Side-chain edits in a nanobody designed against a Streptomyces protein

The target was the MDMPI C-terminal domain-containing protein from Streptomyces.

Target sequence: MHRYDAEAARGGTPSPIAPDFAVDGIDELLRGFHARSRSRLRSEEPRVLRVRAVDAGPDAVWTVRLSAEPPVTVRTAEGPAEAELSGPADRLYLALWNRTEVPRVTGDASLAALWRERAGI

Starting nanobody, numbered sequentially along the chain: QVQLQESGGGLVQPGGSLRLSCAASGFTISDYFLRWYRQAPGEEREFVAFINVSTGEINYADSVKGRFTISRDNGKNTLYLQMNSLKPEDTAVYFCVASGASSPPSWGQGTQVTVSS

In silico complex, binder last:
Amino acid sequence: MHRYDAEAARGGTPSPIAPDFAVDGIDELLRGFHARSRSRLRSEEPRVLRVRAVDAGPDAVWTVRLSAEPPVTVRTAEGPAEAELSGPADRLYLALWNRTEVPRVTGDASLAALWRERAGI
Amino acid sequence: QVQLQESGGGLVQPGGSLRLSCAASGFTISDYFLRWYRQAPGEEREFVAFINVSTGEINYADSVKGRFTISRDNGKNTLYLQMNSLKPEDTAVYFCVASGASSPPSWGQGTQVTVSS
């Protein structure tokens, strides 16, 4: 977010982030920040959300389990999910920080709404 | 074209039992998360029970633990909710819901459960 924030503040269109760099950012957000007790991302009932960066290869996929505890994220495409948030890695990264809308949402759209509501810093 | 058809609701006395069924067509239940929700008059929908048919993981709302059992029959493509020790507070319309990542959740039309003496 740092380079994008600075470029946006100067009134320009942000430069694209390389997919590998954006994937690293998504991974740290999902498996680092949101795995901690400070994350507000919670669900009273179990929910399973998939995040997929469509332009960054088959390993650019995360499965997020939401519960009353801090989320647990595994880098896998295996198993079912209730919703998928997907798109190009750079756009998906910004969307997960709630800076833009998610490029594509399939499945249960209420999970995208939950993210927007609870995943803010 | 996912379709869910609930059945088995009715009037029952406190302490009684009912078994709800949810017959699924247009999809194979083993590929989905399945839930029961309920809604009493004037209240918001309430989670009752969850099953991940693929893994067998099951979860219940605290208010029904020990009294309700979710199960499935993959051969009949049917989800069940066994409700024992029913209380007046269990009176509601019960819905089954199927969720997967490729389409919006599919809801049944609901079946009324009334627990009254």
């Amino acid at each position: 977010m740092h380079r994008y924030d600075a470029e946006a503040a100067r009134g320009g269109t942000p430069s694209p982030i390389a997919p590998d760099f954006a994937v690293d950012g998504i991974d740290e957000l999902l498996r680092g920040f949101h795995a901690r007790s400070r994350s507000r991302l919670r669900s009273e009932e179990p929910r399973v959300l998939r995040v997929r960066a469509v332009d960054a290869g088959p390993d650019a996929v995360w499965t997020v389990r939401l519960s009353a505890e801090p989320p647990v994220t595994v880098r896998t495409a295996e198993g079912p999910a209730e919703a998928e948030l997907s798109g190009p890695a750079d756009r998906l990264y910004l969307a997960l920080w709630n800076r833009t809308e998610v490029p594509r949402v399939t499945g249960d759209a209420s999970l995208a709404a939950l993210w927007r509501e609870r995943a803010g810093i | 074209q996912v379709q869910l058809q609930e059945s088995g609701g009715g009037l029952v006395q406190p302490g009684g039992s009912l078994r709800l069924s949810c017959a699924a067509s247009g999809f194979t239940i083993s590929d989905y998360f399945l839930r029961w929700y309920r809604q009493a008059p004037g209240e918001e929908r309430e989670f009752v029970a969850f099953i991940n048919v693929s893994t067998g993981e099951i979860n219940y709302a605290d208010s029904v633990k020990g009294r309700f059992t979710i199960s499935r029959d993959n051969g009949k493509n049917t989800l069940y909710l066994q409700m024992n020790s029913l209380k007046p507070e269990d009176t509601a319309v019960y819905f089954c819901v199927a969720s997967g990542a490729s389409s919006p959740p599919s809801w049944g039309q609901g079946t009324q459960v009334t627990v009254s003496s």

Every structure and effect on binding described here was computed, not measured, and reflects how a predicted interface was judged.

The first variant carried S103L in CDR3, where the binder's Ser103 had only grazed Gly107 and Asp108 of the target. The edit was predicted to be deleterious, and the starting sequence remained the working design. No reliable binding pose emerged, a result that the faint original contacts did not explain.

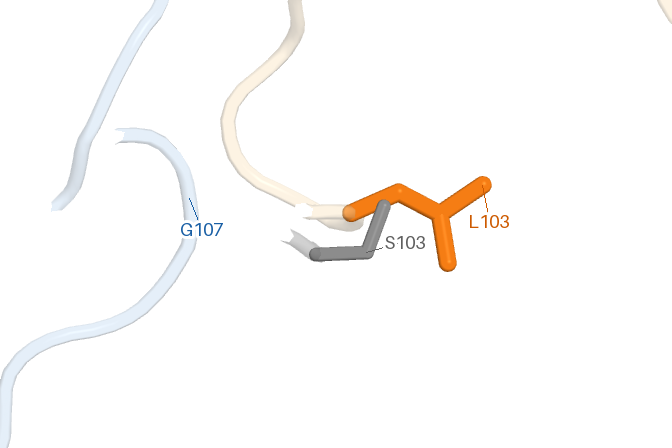
The S103L edit beside target Gly107, with the old side chain in gray, the new one in orange and the target in blue. Throughout, dashed lines are the polar contacts of just the one model drawn; only those that persist from model to model count as bonds in the text.

A101I and P104T were made together in CDR3. Ala101 had packed against target Ala81 and Ala83, with its backbone hydrogen-bonded to Ala81, Thr106 and Gly107, while Pro104 brushed Gly107. The pair was predicted to be neutral and was not kept. Ile101 preserved these contacts and also reached target Glu84, and Thr104 stayed peripheral. Hydrogen bonds made by the backbone probably helped position 101 accommodate a different side chain.

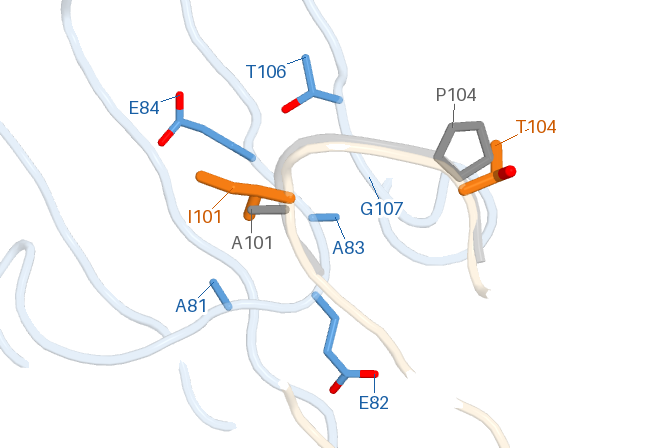
A101I and P104T with target Ala81 to Glu84, Thr106 and Gly107.

P105W replaced a CDR3 proline that rested against target Asp108. This variant was predicted to be deleterious and could not be placed on the target with confidence. The indole may have been too bulky, or the loop may have depended on the rigidity of proline.

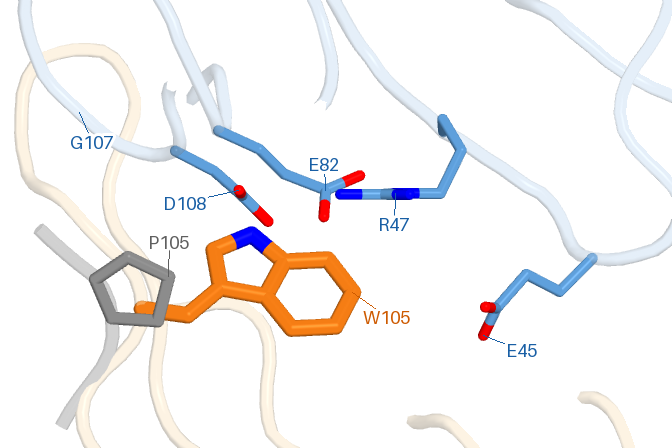
P105W laid onto the working design's pose, near target Glu45, Arg47, Glu82 and Asp108.

The next variant combined N59D in CDR2 with S99V in CDR3, whose original residues lay against target Pro46 and Glu82, respectively. The predicted effect was deleterious, with no dependable pose. An added carboxylate near the target's acidic Glu44 and Glu45, or a lost hydroxyl beside Glu82, could have been responsible, but the edits were not separated.

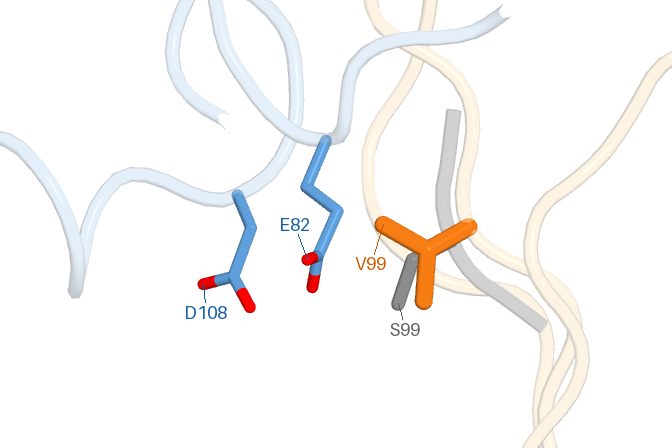
S99V with target Glu82 and Asp108.

E57R reversed the charge of Glu57 in CDR2, which had formed a salt bridge with Arg65 on a target strand. The reversal was predicted to be deleterious. The binding mode became uncertain, plausibly because an attractive ion pair had given way to repulsion between two arginines.

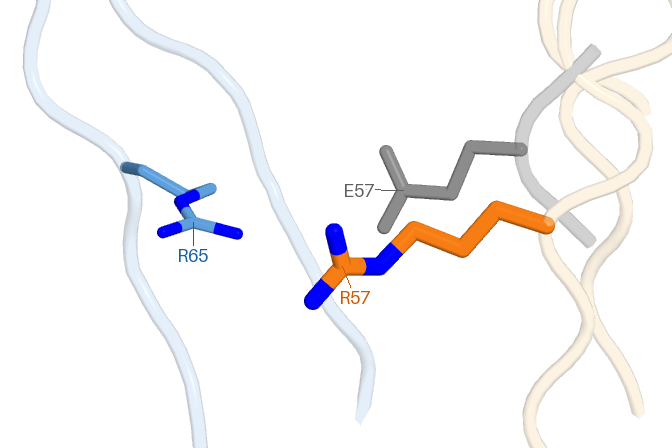
E57R with target Arg65.

In CDR1, F33Y was paired with R35F. Phe33 had covered target Val48, Pro80, Ala81 and Glu82. Arg35, although close to the like charge of target Arg47, had formed salt bridges with Glu45 and Glu82 and a hydrogen bond to the Pro46 backbone. Together the edits were predicted to be deleterious, leaving no trustworthy pose. Phenylalanine could supply none of the arginine's polar bonds, though the new hydroxyl at position 33 may also have mattered.

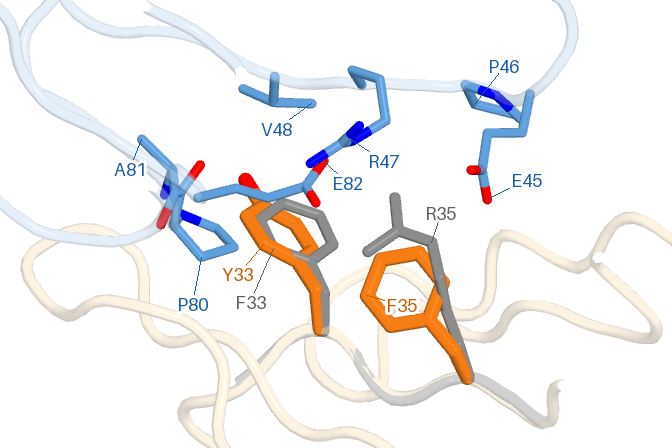
F33Y and R35F laid onto the working design's pose, with target Glu45 to Val48 and Pro80 to Glu82.

N52E changed a CDR2 asparagine that made only glancing contact with target Pro80. It was predicted to be strongly beneficial, and the variant became the working design. Glu52 formed a salt bridge with target Arg65, while the binder's Ser99 shifted from packing against Glu82 to hydrogen bonding with it. The gain most likely came from offering Arg65 a second carboxylate alongside Glu57.

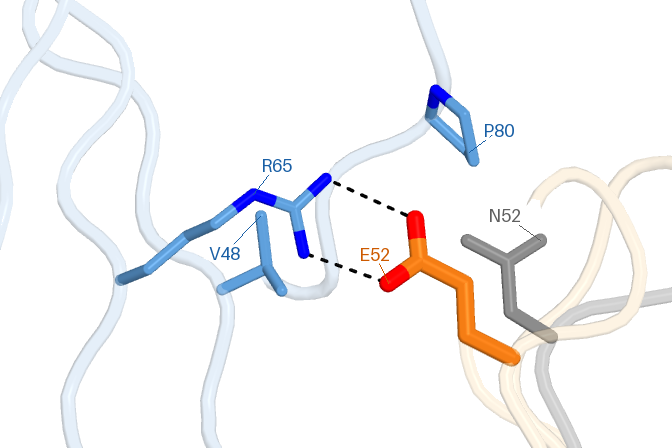
N52E with target Val48, Arg65 and Pro80.

On that background, A101S altered the alanine held against target Ala81, Ala83, Thr106 and Gly107, and S103K altered the serine that skimmed Gly107 and Asp108. The combination was predicted to be beneficial, and both edits were carried forward. The contacts did not explain this: Ser101 only brushed Ala81, Lys103 remained marginal, and the binder's Ser54 eased away from target Pro80. Lysine may have offered a loose attraction to Asp108 that leucine could not, but neither edit was tested alone.

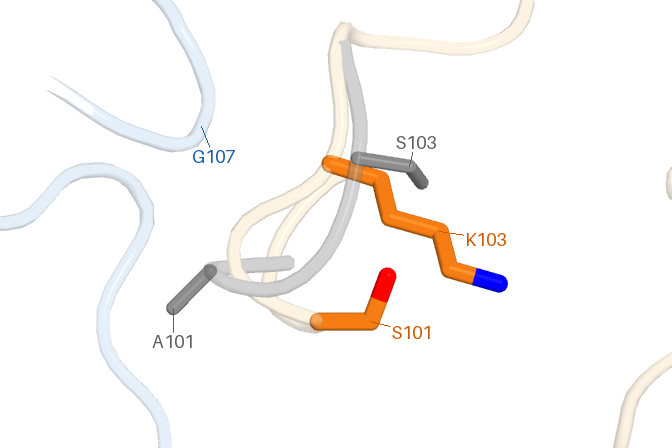
A101S and S103K near target Gly107, with the previous binder laid onto the new pose.

S54G and S99R came next, replacing a serine in light contact with target Pro80 and one hydrogen-bonded to target Glu82. The variant was predicted to be strongly deleterious. Gly54 had no stable contact, whereas Arg99 formed salt bridges with Glu45 and Asp108, and the binder's Ser101 regained packing on Ala81 and Ala83. However, Arg99 also approached target Arg47. That repulsion, or a more flexible CDR2 containing glycine, may have outweighed the new bonds.

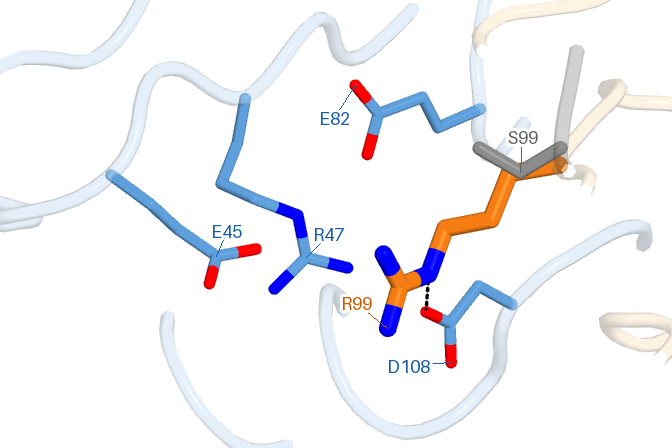
S99R with target Glu45, Arg47, Glu82 and Asp108.

R35L, made alone, replaced the arginine that linked target Glu45, Glu82 and the Pro46 backbone. A strongly deleterious effect was predicted. The nanobody adopted a different pose, in which Leu35 lay against the target's Val54. This suggested that the charge and hydrogen bonds of Arg35 had anchored the original orientation.

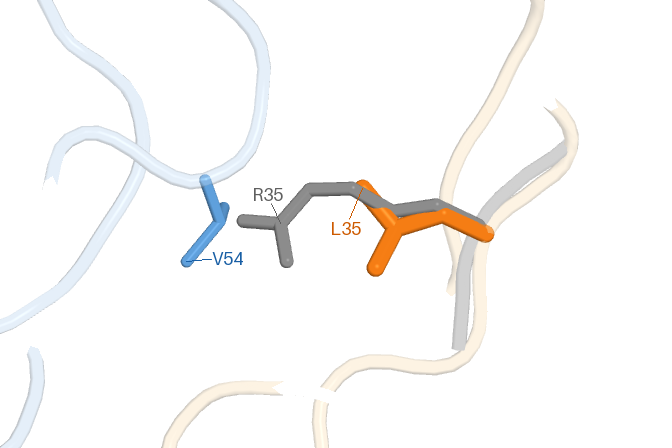
R35L with target Val54, the previous binder laid onto the new pose.

S54E introduced another acid into CDR2, where Ser54 had scarcely reached target Pro80. The edit was predicted to be strongly deleterious. Glu54 and its binder neighbour Val53 both packed against Pro80, but Glu57 lost its salt bridge to target Arg65. Crowding a third carboxylate near Glu52 and Glu57 may have disturbed the loop, trading a valuable ion pair for less useful packing.

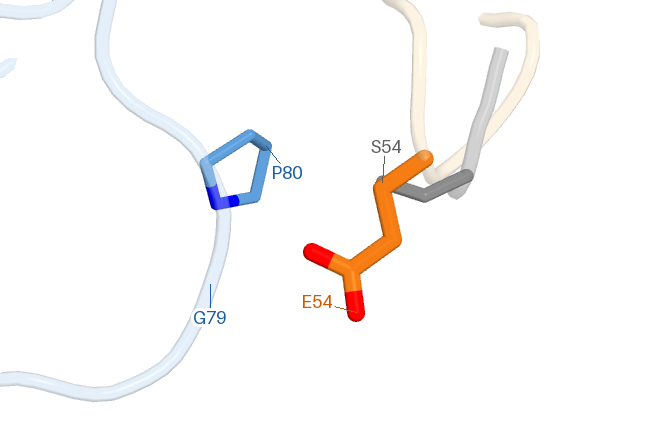
S54E with target Gly79 and Pro80.

E52N restored the original asparagine in place of the glutamate paired with target Arg65. The reversion was predicted to be strongly deleterious. Asn52 held no consistent contact, and a new backbone hydrogen bond between binder Ser102 and target Ala81 did not compensate. Changes in both directions thus pointed to the Glu52 salt bridge as a major contributor.

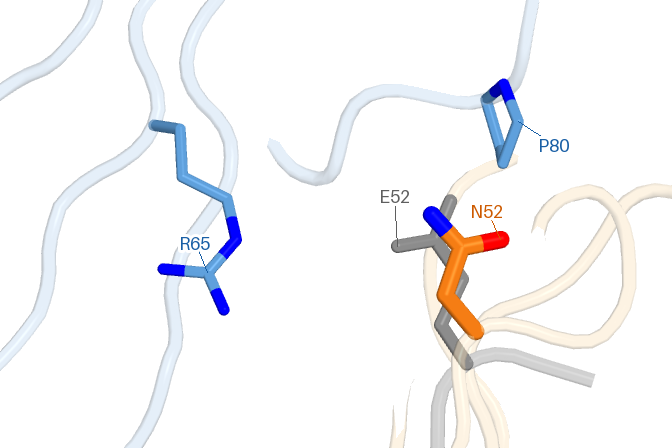
E52N with target Arg65 and Pro80.

G100L added a side chain in CDR3, where Gly100 had lightly touched target Pro80, Ala81 and Glu82. Predicted to be beneficial, it entered the working design. Leu100 itself only skimmed those residues and Gly107. Elsewhere in the binder, Ser54 settled against Pro80 and Ser101 against Ala81 and Glu82, although Ser99 lost its hydrogen bond to Glu82. Leucine may therefore have acted indirectly, restricting a flexible backbone and seating other residues more closely.

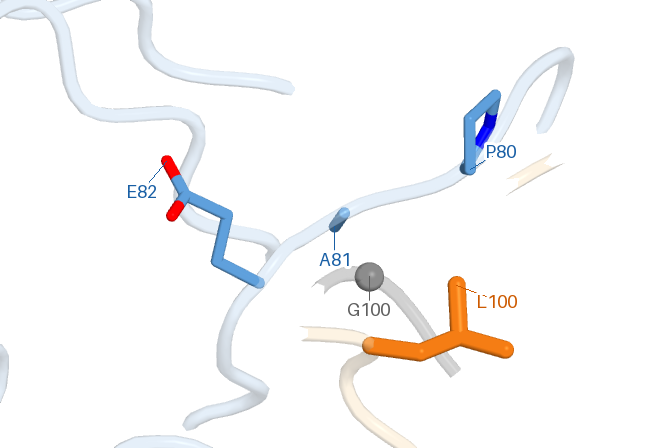
G100L with target Pro80, Ala81 and Glu82.

N59R placed a long, positive side chain where Asn59 had leaned on target Pro46. The change was predicted to be neutral and was not retained. Arg59 made the same contact and gained no salt bridge, so its charge apparently added little.

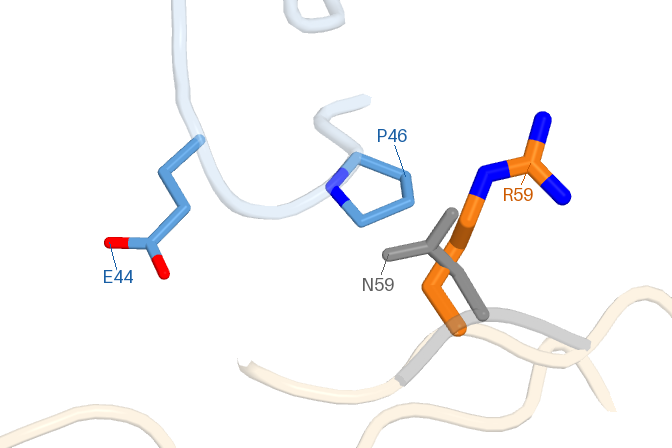
N59R with target Glu44 and Pro46.

L100Y exchanged the leucine at the fringe of target Pro80, Ala81, Glu82 and Gly107 for an aromatic residue. Its predicted effect was strongly deleterious. Tyr100 kept only a faint contact with Ala81, and the binder's Ser99 no longer packed against Glu82. The larger, rigid ring may have distorted a loop arrangement that leucine supported.

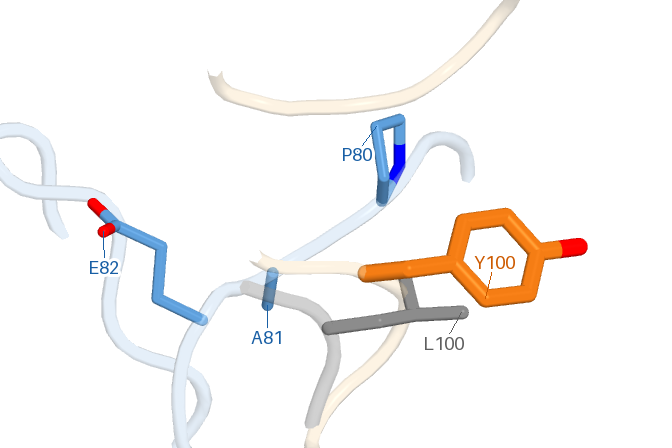
L100Y with target Pro80, Ala81 and Glu82.

R35Y was then combined with F50Y. Arg35 still bonded to target Glu45, Pro46 and Glu82, and Phe50 in CDR2 sat against Pro46. The pair was predicted to be strongly deleterious and yielded no convincing complex. Loss of the arginine's salt bridges would fit the other variants at position 35, while the effect of Tyr50 remained unknown.

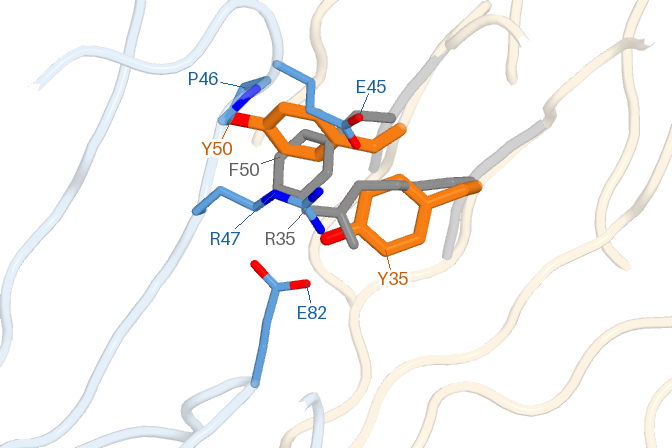
R35Y and F50Y laid onto the working design's pose, with target Glu45, Pro46, Arg47 and Glu82.

F33K substituted lysine for the ring that spanned target Val48, Pro80, Ala81 and Glu82. This was predicted to be strongly deleterious, and no well-defined pose remained. Despite the nearby acid, a flexible, charged chain was probably a poor replacement for a flat hydrophobic surface on this largely nonpolar patch.

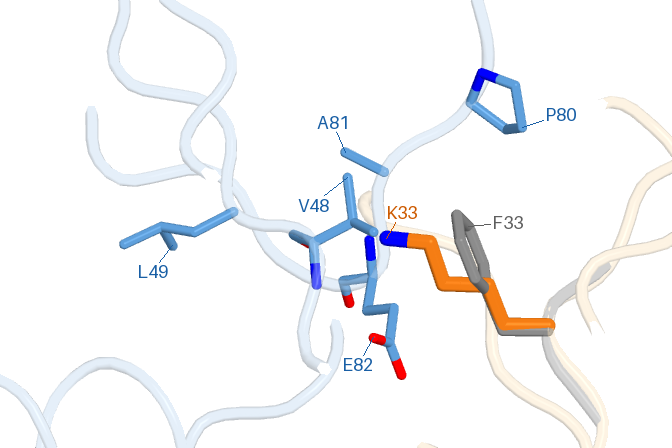
F33K laid onto the working design's pose, with target Val48, Leu49 and Pro80 to Glu82.

S101T added a methyl group to Ser101, which by then packed against target Ala81, Glu82 and Ala83 and hydrogen-bonded through its backbone to Ala81, Thr106 and Gly107. The edit was predicted to be deleterious. Thr101 retained all these contacts, so they offered no explanation. Branching alone was also an unconvincing cause, since isoleucine had been tolerated here in an earlier paired variant.

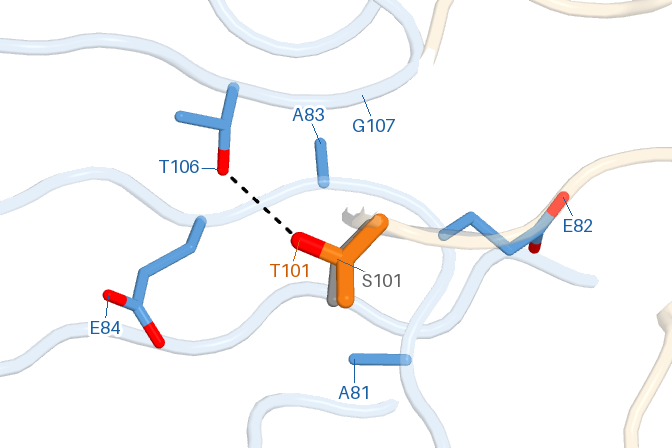
S101T with target Ala81 to Glu84, Thr106 and Gly107.

The best design overall carried N52E, G100L, A101S and S103K. Its interface was modelled with confidence and predicted to be far better than that of the starting nanobody.

Final sequence: QVQLQESGGGLVQPGGSLRLSCAASGFTISDYFLRWYRQAPGEEREFVAFIEVSTGEINYADSVKGRFTISRDNGKNTLYLQMNSLKPEDTAVYFCVASLSSKPPSWGQGTQVTVSS

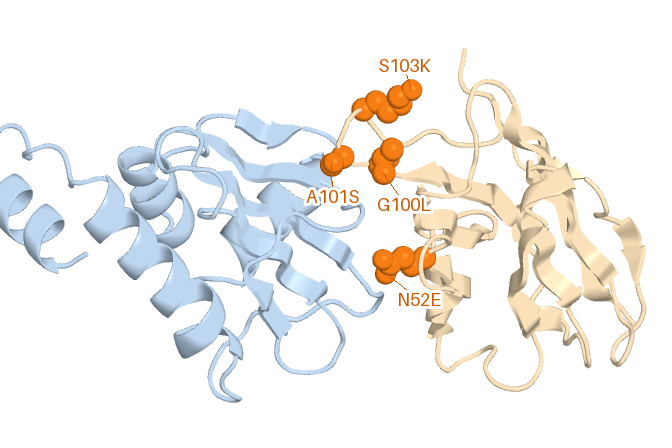
The whole final complex, with the target in pale blue, the binder in pale orange and side chains that differ from the start as orange spheres.

Taken together, the predictions favored a binder that matched two oppositely charged sites on the target: arginine at position 35 for Glu45 and Glu82, and glutamates at positions 52 and 57 for Arg65. They also favored phenylalanine at position 33 over target Val48 and the Pro80 loop. The binder's Tyr37 and Phe47 met target Glu45, and Phe50 met Pro46, although their individual contributions were untested. Position 59 accepted asparagine or arginine. In CDR3, the preferred arrangement had leucine at 100, serine at 101 together with lysine at 103, and the original Ser99 and Pro105, with the backbone of residue 101 bonded to the target.

The predictions disfavored uncharged replacements for Arg35, positive charge at binder positions 33 or 57, and a further acid at 54, as well as tyrosine at 100, threonine at 101, leucine at 103 and tryptophan at 105. Extra contacts did not by themselves improve predicted binding, and the most clearly useful addition was a salt bridge that left the existing ones intact.